Edits to a minibinder against molybdopterin synthase catalytic subunit

The target was the molybdopterin synthase catalytic subunit from Pseudomonadota.

Target sequence: MKEFNITPNIVSLQSISAMVENNGIGARSVFEGIVRNTNDGHEVKKLEYECYESLAIKEGDQILDEAIEKFDLIDAFCVHRVGTLEIGETAVIVVTTSGHRDQSFKGCRYIIDEVKVRVPIWKKEHYADGETEWLKGAG

Starting binder: DKESESDIIVKFAEKELEEIKKQPDKEYKKRVKVWIRWLNDLSAERVSSEEAKYLRKLAAEFEDLIEEIDQ

Here is the predicted structure of the unmutated complex.
Amino acid sequence: MKEFNITPNIVSLQSISAMVENNGIGARSVFEGIVRNTNDGHEVKKLEYECYESLAIKEGDQILDEAIEKFDLIDAFCVHRVGTLEIGETAVIVVTTSGHRDQSFKGCRYIIDEVKVRVPIWKKEHYADGETEWLKGAG
Amino acid sequence: DKESESDIIVKFAEKELEEIKKQPDKEYKKRVKVWIRWLNDLSAERVSSEEAKYLRKLAAEFEDLIEEIDQ
């Protein structure tokens, strides 16, 4: 199974795990991108994510197809949150499953690396001093 | 909905062009190729010939960027 989603709703591994069931699975890898309280020496207060949703889903779907083919994955899922996130909230989750662990590790890494480069997601960091800055990329 | 998305994509395309010209990173060619595809796809969807022309102009600027940096 394959799914790439963009959502304003809180994301958790539980919502993705319900979609990833198969008796042929021997390995599962999970990446979570979590909002931290610091970036480049600034204290980060909150993050705001924007994306171009229709292109994000199109690119995200292609990235998952590539990962499945390259690494012989059984399942590949990615969900990225948009809107305003608090410190400690999850911005992105990637889940891969495969028969053997190496493929799930490589697939998971491939997906997040390609999403950060190829998916039109931008984040606005809100610093404790009131300054803001738009940055390219997931995570 | 689509008009709001179009404004966002143009804003970030222009910003990306400037940033890559100043300091290309290791992955800039992948991003440029993605931008070219996006802008051409969006251009084909527009009813306004002026919007379509501007999107194609931006796509051409990304194409030129690869040649400029490689040269």
């Amino acid at each position: 199974m394959k799914e790439f989603n963009i959502t304003p709703n809180i994301v958790s591994l539980q919502s993705i795990s319900a979609m990833v069931e198969n008796n042929g699975i021997g390995a599962r890898s999970v990446f979570e991108g979590i909002v931290r309280n610091t970036n480049d020496g600034h204290e980060v207060k909150k993050l705001e994510y924007e994306c171009y949703e229709s292109l994000a889903i199109k690119e995200g779907d292609q990235i998952l197809d590539e990962a499945i083919e390259k690494f012989d994955l059984i399942d590949a899922f990615c969900v990225h949150r948009v809107g305003t996130l608090e410190i400690g909230e999850t911005a992105v989750i990637v889940v891969t499953t495969s028969g053997h662990r190496d493929q799930s590790f490589k697939g998971c890494r491939y997906i997040i690396d390609e999403v950060k480069v190829r998916v039109p997601i931008w984040k606005k960091e809100h610093y404790a001093d009131g300054e803001t800055e738009w940055l390219k990329g997931a995570g | 909905d689509k008009e709001s998305e179009s404004d966002i994509i143009v804003k970030f395309a222009e910003k990306e062009l400037e940033e890559i010209k100043k300091q290309p990173d290791k992955e800039y060619k992948k991003r440029v190729k993605v931008w070219i595809r996006w802008l051409n796809d969006l251009s084909a969807e527009r009813v306004s010939s002026e919007e379509a022309k501007y999107l194609r102009k931006l796509a051409a600027e990304f194409e030129d960027l690869i040649e400029e940096i490689d040269q």

All structures and binding outcomes here were estimated by computation, and none was measured.

The first candidate changed S to A at position 6, in the binder's first helix, and was predicted to be tolerated. The serine had only grazed target Y52, and alanine made no stable contact, so the hydroxyl probably contributed little. The starting design remained the baseline, the best design so far and the one receiving the next edit.

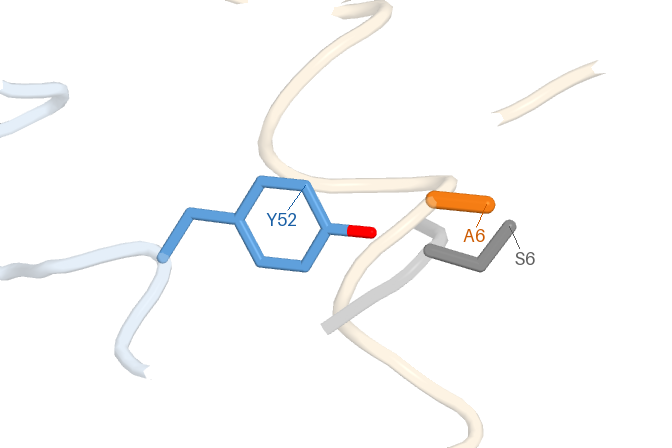
S to A at position 6 near target Y52, with the old side chain gray, the new one orange and target residues blue. In every panel, a dashed line is a polar contact in that particular model; the discussion ignores those that don't recur across predictions.

Changing F to Q at position 12, also in the first helix, left predicted binding about the same. Phenylalanine had rested against target W122 and W134, while glutamine kept only W122. A neutral polar side chain could apparently stand in for the ring, but the baseline kept F12.

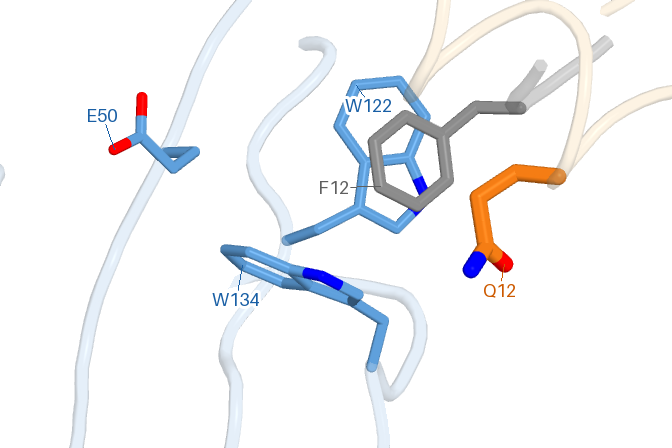
F to Q at position 12, with target E50, W122 and W134.

In the second helix, K to V at position 30 was predicted to make little difference. It removed a salt bridge to target E114 and reduced packing against target V117 to a light touch. Exposed salt bridges often gain little over contact with water, which may explain this. The edit was not kept.

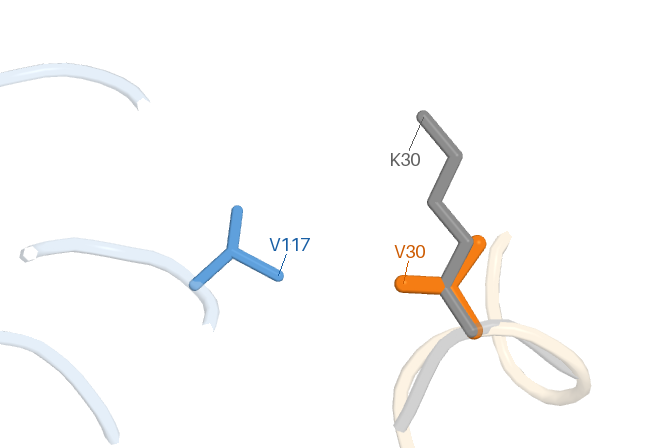
K to V at position 30 beside target V117, with the old binder superimposed on the new pose.

Next door, R to M at position 31 was predicted to be tolerated. Arginine had just brushed target V117, whereas methionine settled against both V117 and K136 of the target. The added packing brought no evident benefit, and R31 stayed.

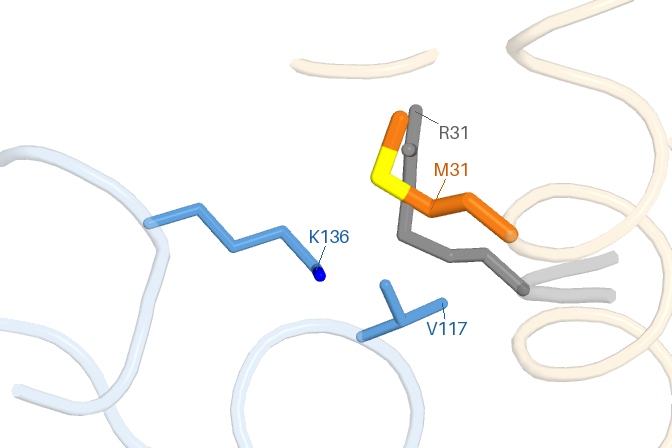
R to M at position 31, with target V117 and K136.

Replacing K with N at position 15 was predicted to neither strengthen nor weaken binding. This first-helix residue lost its faint contact with target W134. Elsewhere, binder D41 gained packing against target L55 and binder E45 a hydrogen bond to target Y52, but the baseline stood.

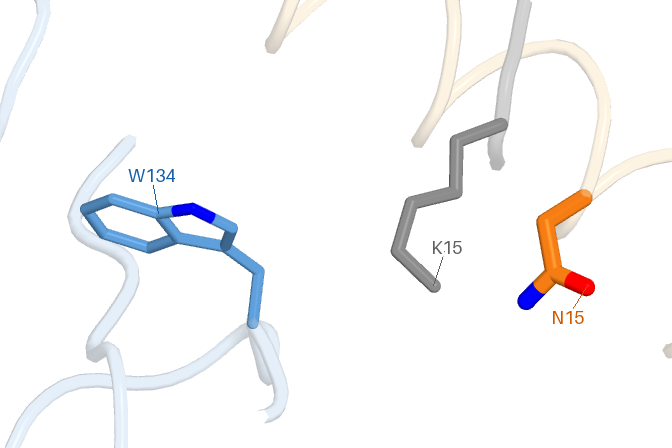
K to N at position 15 near target W134.

The candidate with E to S at position 27, in a binder loop, came out level with the baseline in predicted binding. Glutamate had hardly reached target V117, and the variant could not be placed reliably enough to describe the serine's contacts. It was set aside.

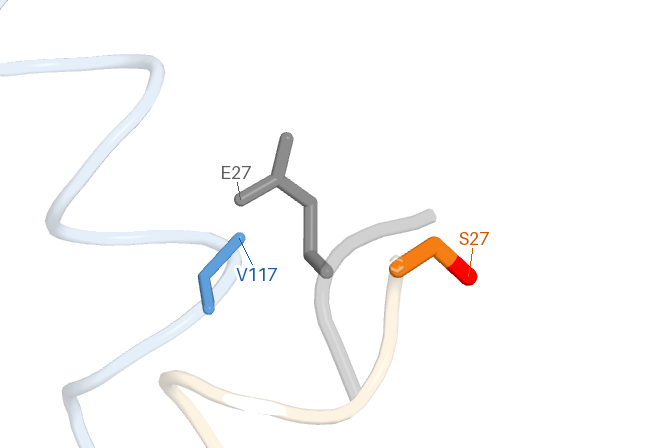
E to S at position 27 near target V117, with the variant superimposed on the earlier design's pose.

Changing I to K at position 9 was predicted to weaken binding. From the first helix, isoleucine had packed against target Y52 and W122. The variant's binding geometry was uncertain, but a plausible explanation is the cost of putting a charge where a hydrophobic side chain had covered two aromatic rings. I9 was retained.

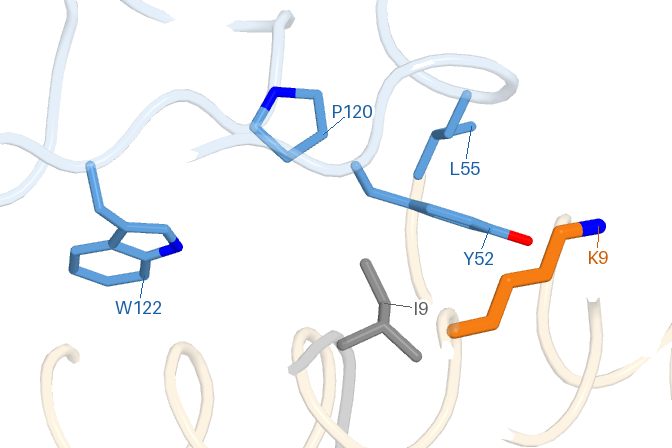
I to K at position 9, with target Y52, L55, P120 and W122.

Changing D to F at position 41, in the second helix, was predicted to strengthen binding. Aspartate had formed a salt bridge with target K58, while phenylalanine lay across target S54, L55 and K58. Covering the leucine and the lysine's hydrocarbon stem was probably worth more than pairing the charges. Other contacts shifted too: binder E5 and I8 picked up target W122 as binder W35 left it, and binder F12 reached target K136. This candidate became the baseline.

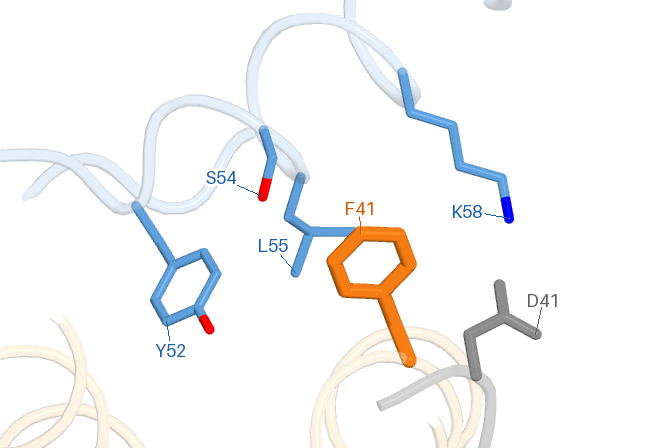
D to F at position 41, with target Y52, S54, L55 and K58.

One helical turn away, W to M at position 38 was predicted to be damaging. Tryptophan had nestled among target L55, R118, V119, P120 and K136 and hydrogen-bonded to the R118 backbone. The variant's placement was unreliable, but methionine's side chain is smaller and cannot donate that bond, so both shape and polarity may have mattered. The baseline kept W38.

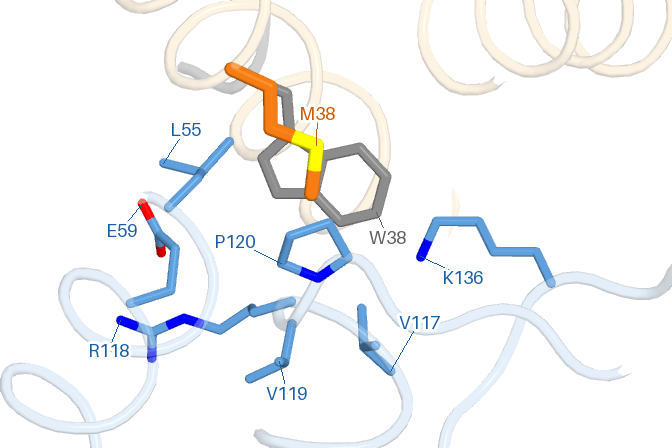
W to M at position 38, with target residues including L55, R118, V119, P120 and K136.

Near the start of the first helix, K to R at position 2 had no appreciable effect on predicted binding. Both side chains leaned on target Y52, as might be expected of two long, flexible, positive residues. The lysine stayed.

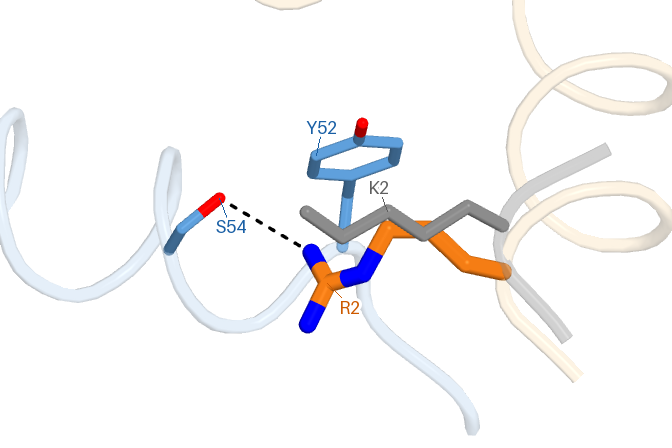
K to R at position 2, with target Y52 and S54.

The edit of E to R at position 5 was predicted to strengthen binding greatly. Glutamate had packed against target Y52 and W122, but close to the negative charge of target E50. Arginine kept the W122 contact and hydrogen-bonded to the backbone of target C51. Relief of repulsion and the new bond probably both helped, though this edit could not separate them. R5 joined F41 in the baseline.

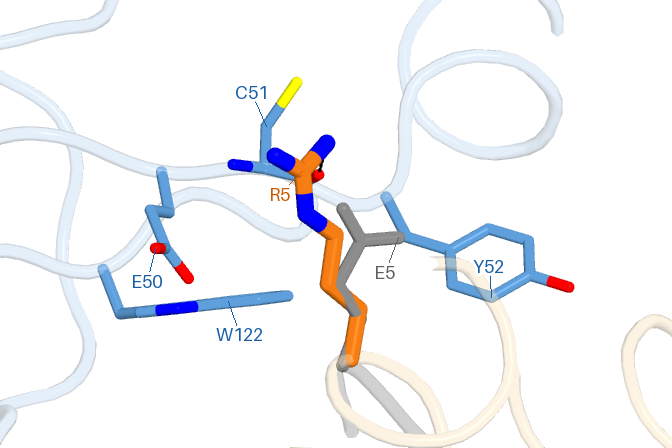
E to R at position 5, with target E50, C51, Y52 and W122.

With F to E at position 12, binding was predicted to weaken sharply. The ring had covered target W122, W134 and K136, whereas glutamate made only a hydrogen bond to W122, and several contacts elsewhere rearranged. Since glutamine had been tolerated here, the negative charge against this aromatic patch is a likelier cause than loss of the ring alone, although glutamine was tried on an earlier baseline. F12 remained.

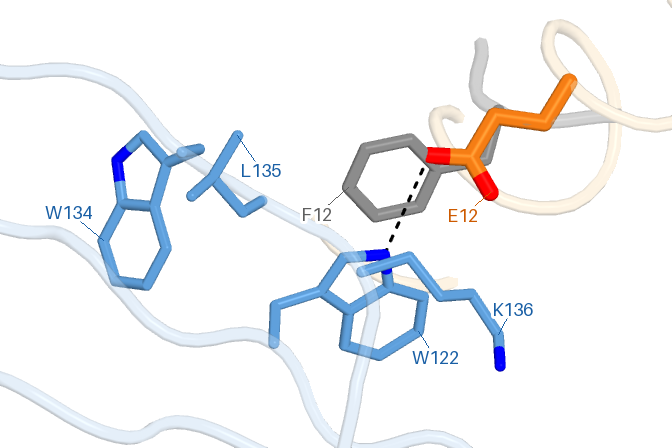
F to E at position 12, with target W122, W134, L135 and K136.

Going from F to Y at position 41 was predicted to be tolerated. Tyrosine preserved the packing against target S54, L55 and K58 and added a hydrogen bond to S54. The ring seemed to be what counted, with the new bond perhaps only replacing one to water. The baseline kept phenylalanine.

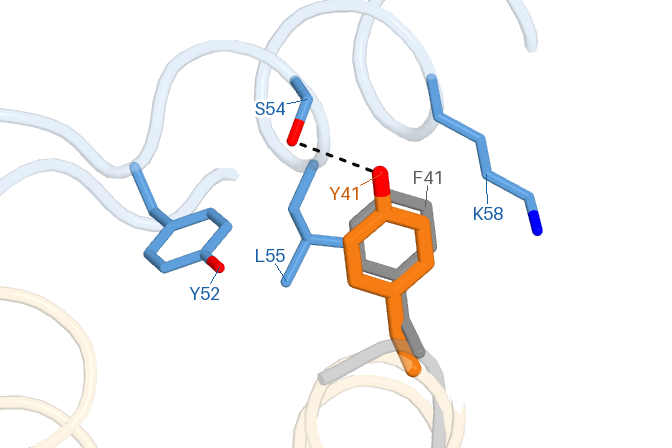
F to Y at position 41, with target Y52, S54, L55 and K58.

In the second helix, V to T at position 34 was predicted to weaken binding. Both residues packed against target R118, though binder R5 lost its contact with target W122 in the variant. Threonine has valine's shape with a hydroxyl replacing a methyl, so this spot may prefer a nonpolar surface. The edit was dropped.

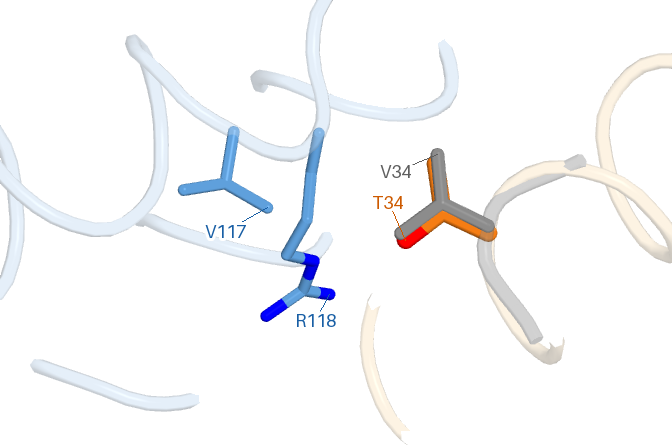
V to T at position 34, with target V117 and R118.

Farther along that helix, E to N at position 45 was predicted to be severely damaging. Glutamate had hydrogen-bonded to target Y52 and S54 and rested against the tyrosine. Asparagine, shorter and uncharged, held no lasting contact, probably because it could not reach. Target Y52 also lost binder K2 as a packing partner while gaining binder F41. E45 was kept.

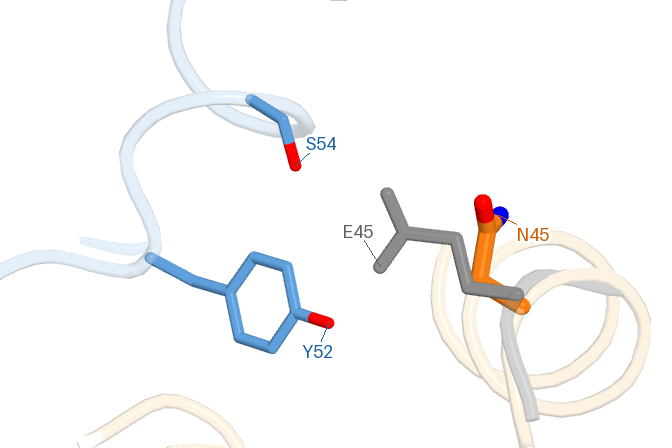
E to N at position 45, with target Y52 and S54.

The candidate with K to Y at position 2 was predicted to bind more weakly than the baseline. Tyrosine sat against target Y52 just as lysine and arginine had, so the contacts did not explain the result. A preference for positive charge or flexibility would fit all three residues. K2 stayed.

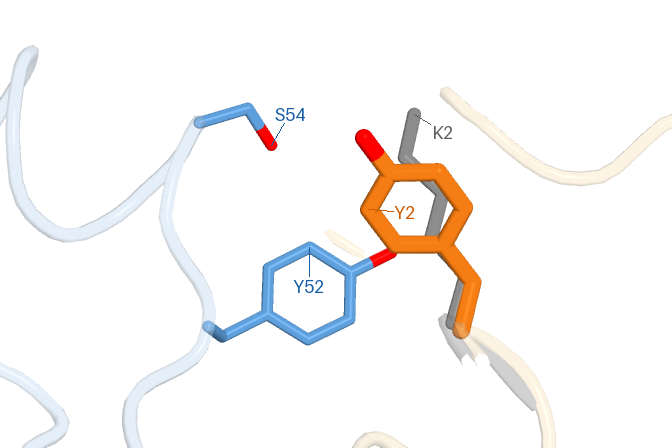
K to Y at position 2, with target Y52 and S54.

Replacing S with R at position 4, in the first helix, was predicted to be advantageous. Serine had made no consistent contact, while arginine reached target E50 and formed a salt bridge. That pairing likely explained the gain, which came even as binder K30 lost its packing against target V117. The edit entered the baseline.

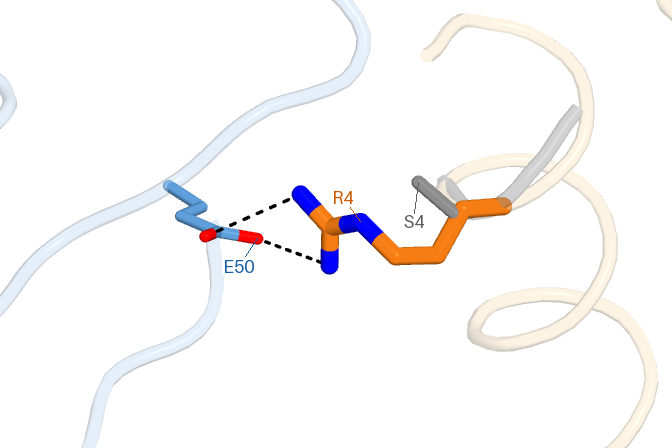
S to R at position 4, with target E50.

Replacing R with K at position 37, in the second helix, was predicted to weaken binding. Both residues formed a salt bridge with target E59 and sat near the positive target R118. Lysine even added a hydrogen bond to target Q62, and binder K30 regained target V117, so the contacts offered no clear reason for the loss. R37 was retained.

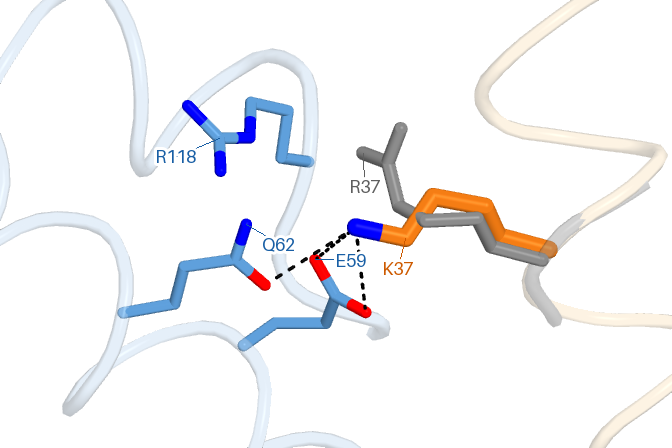
R to K at position 37, with target E59, Q62 and R118.

The best design overall carried D to F at position 41, E to R at position 5 and S to R at position 4. It was predicted to bind far more strongly than the starting binder, and its interface was modelled with confidence.

Final binder: DKERRSDIIVKFAEKELEEIKKQPDKEYKKRVKVWIRWLNFLSAERVSSEEAKYLRKLAAEFEDLIEEIDQ

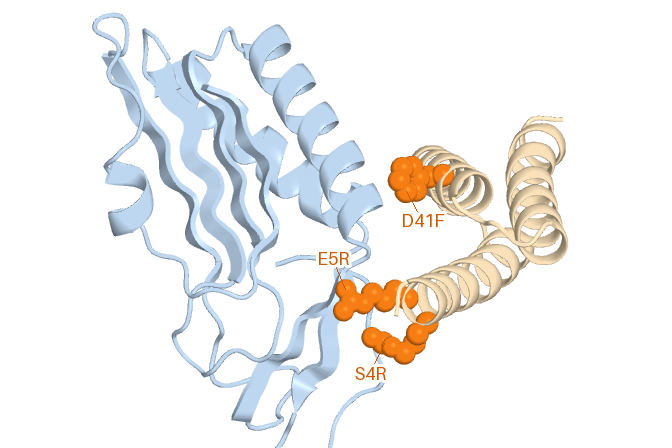
The whole final complex, with the target pale blue, the binder pale orange and the side chains that differ from the start as orange spheres.

On the binder's first helix, the predictions favored arginine at positions 4 and 5, one pairing with target E50 and the other bonding to the target C51 backbone while lying against Y52 and W122. They also favored lysine or arginine at position 2, hydrophobic isoleucine at 9, and an uncharged residue at 12 facing the target's tryptophans. On the second helix, they favored valine at 34 against target R118, arginine at 37 opposite target E59, tryptophan at 38 among target L55 and R118 to P120, an aromatic ring at 41 over target S54, L55 and K58, and glutamate at 45 bonding to target Y52 and S54. Binder positions 6, 15, 27, 30 and 31 each tolerated the one substitution tried.

The choices most strongly disfavored in the predictions were glutamate at binder position 5 or 12 and asparagine at 45. Lysine at 9, methionine at 38 and tyrosine at 2 were also predicted to be damaging, as were the seemingly conservative threonine at 34 and lysine at 37.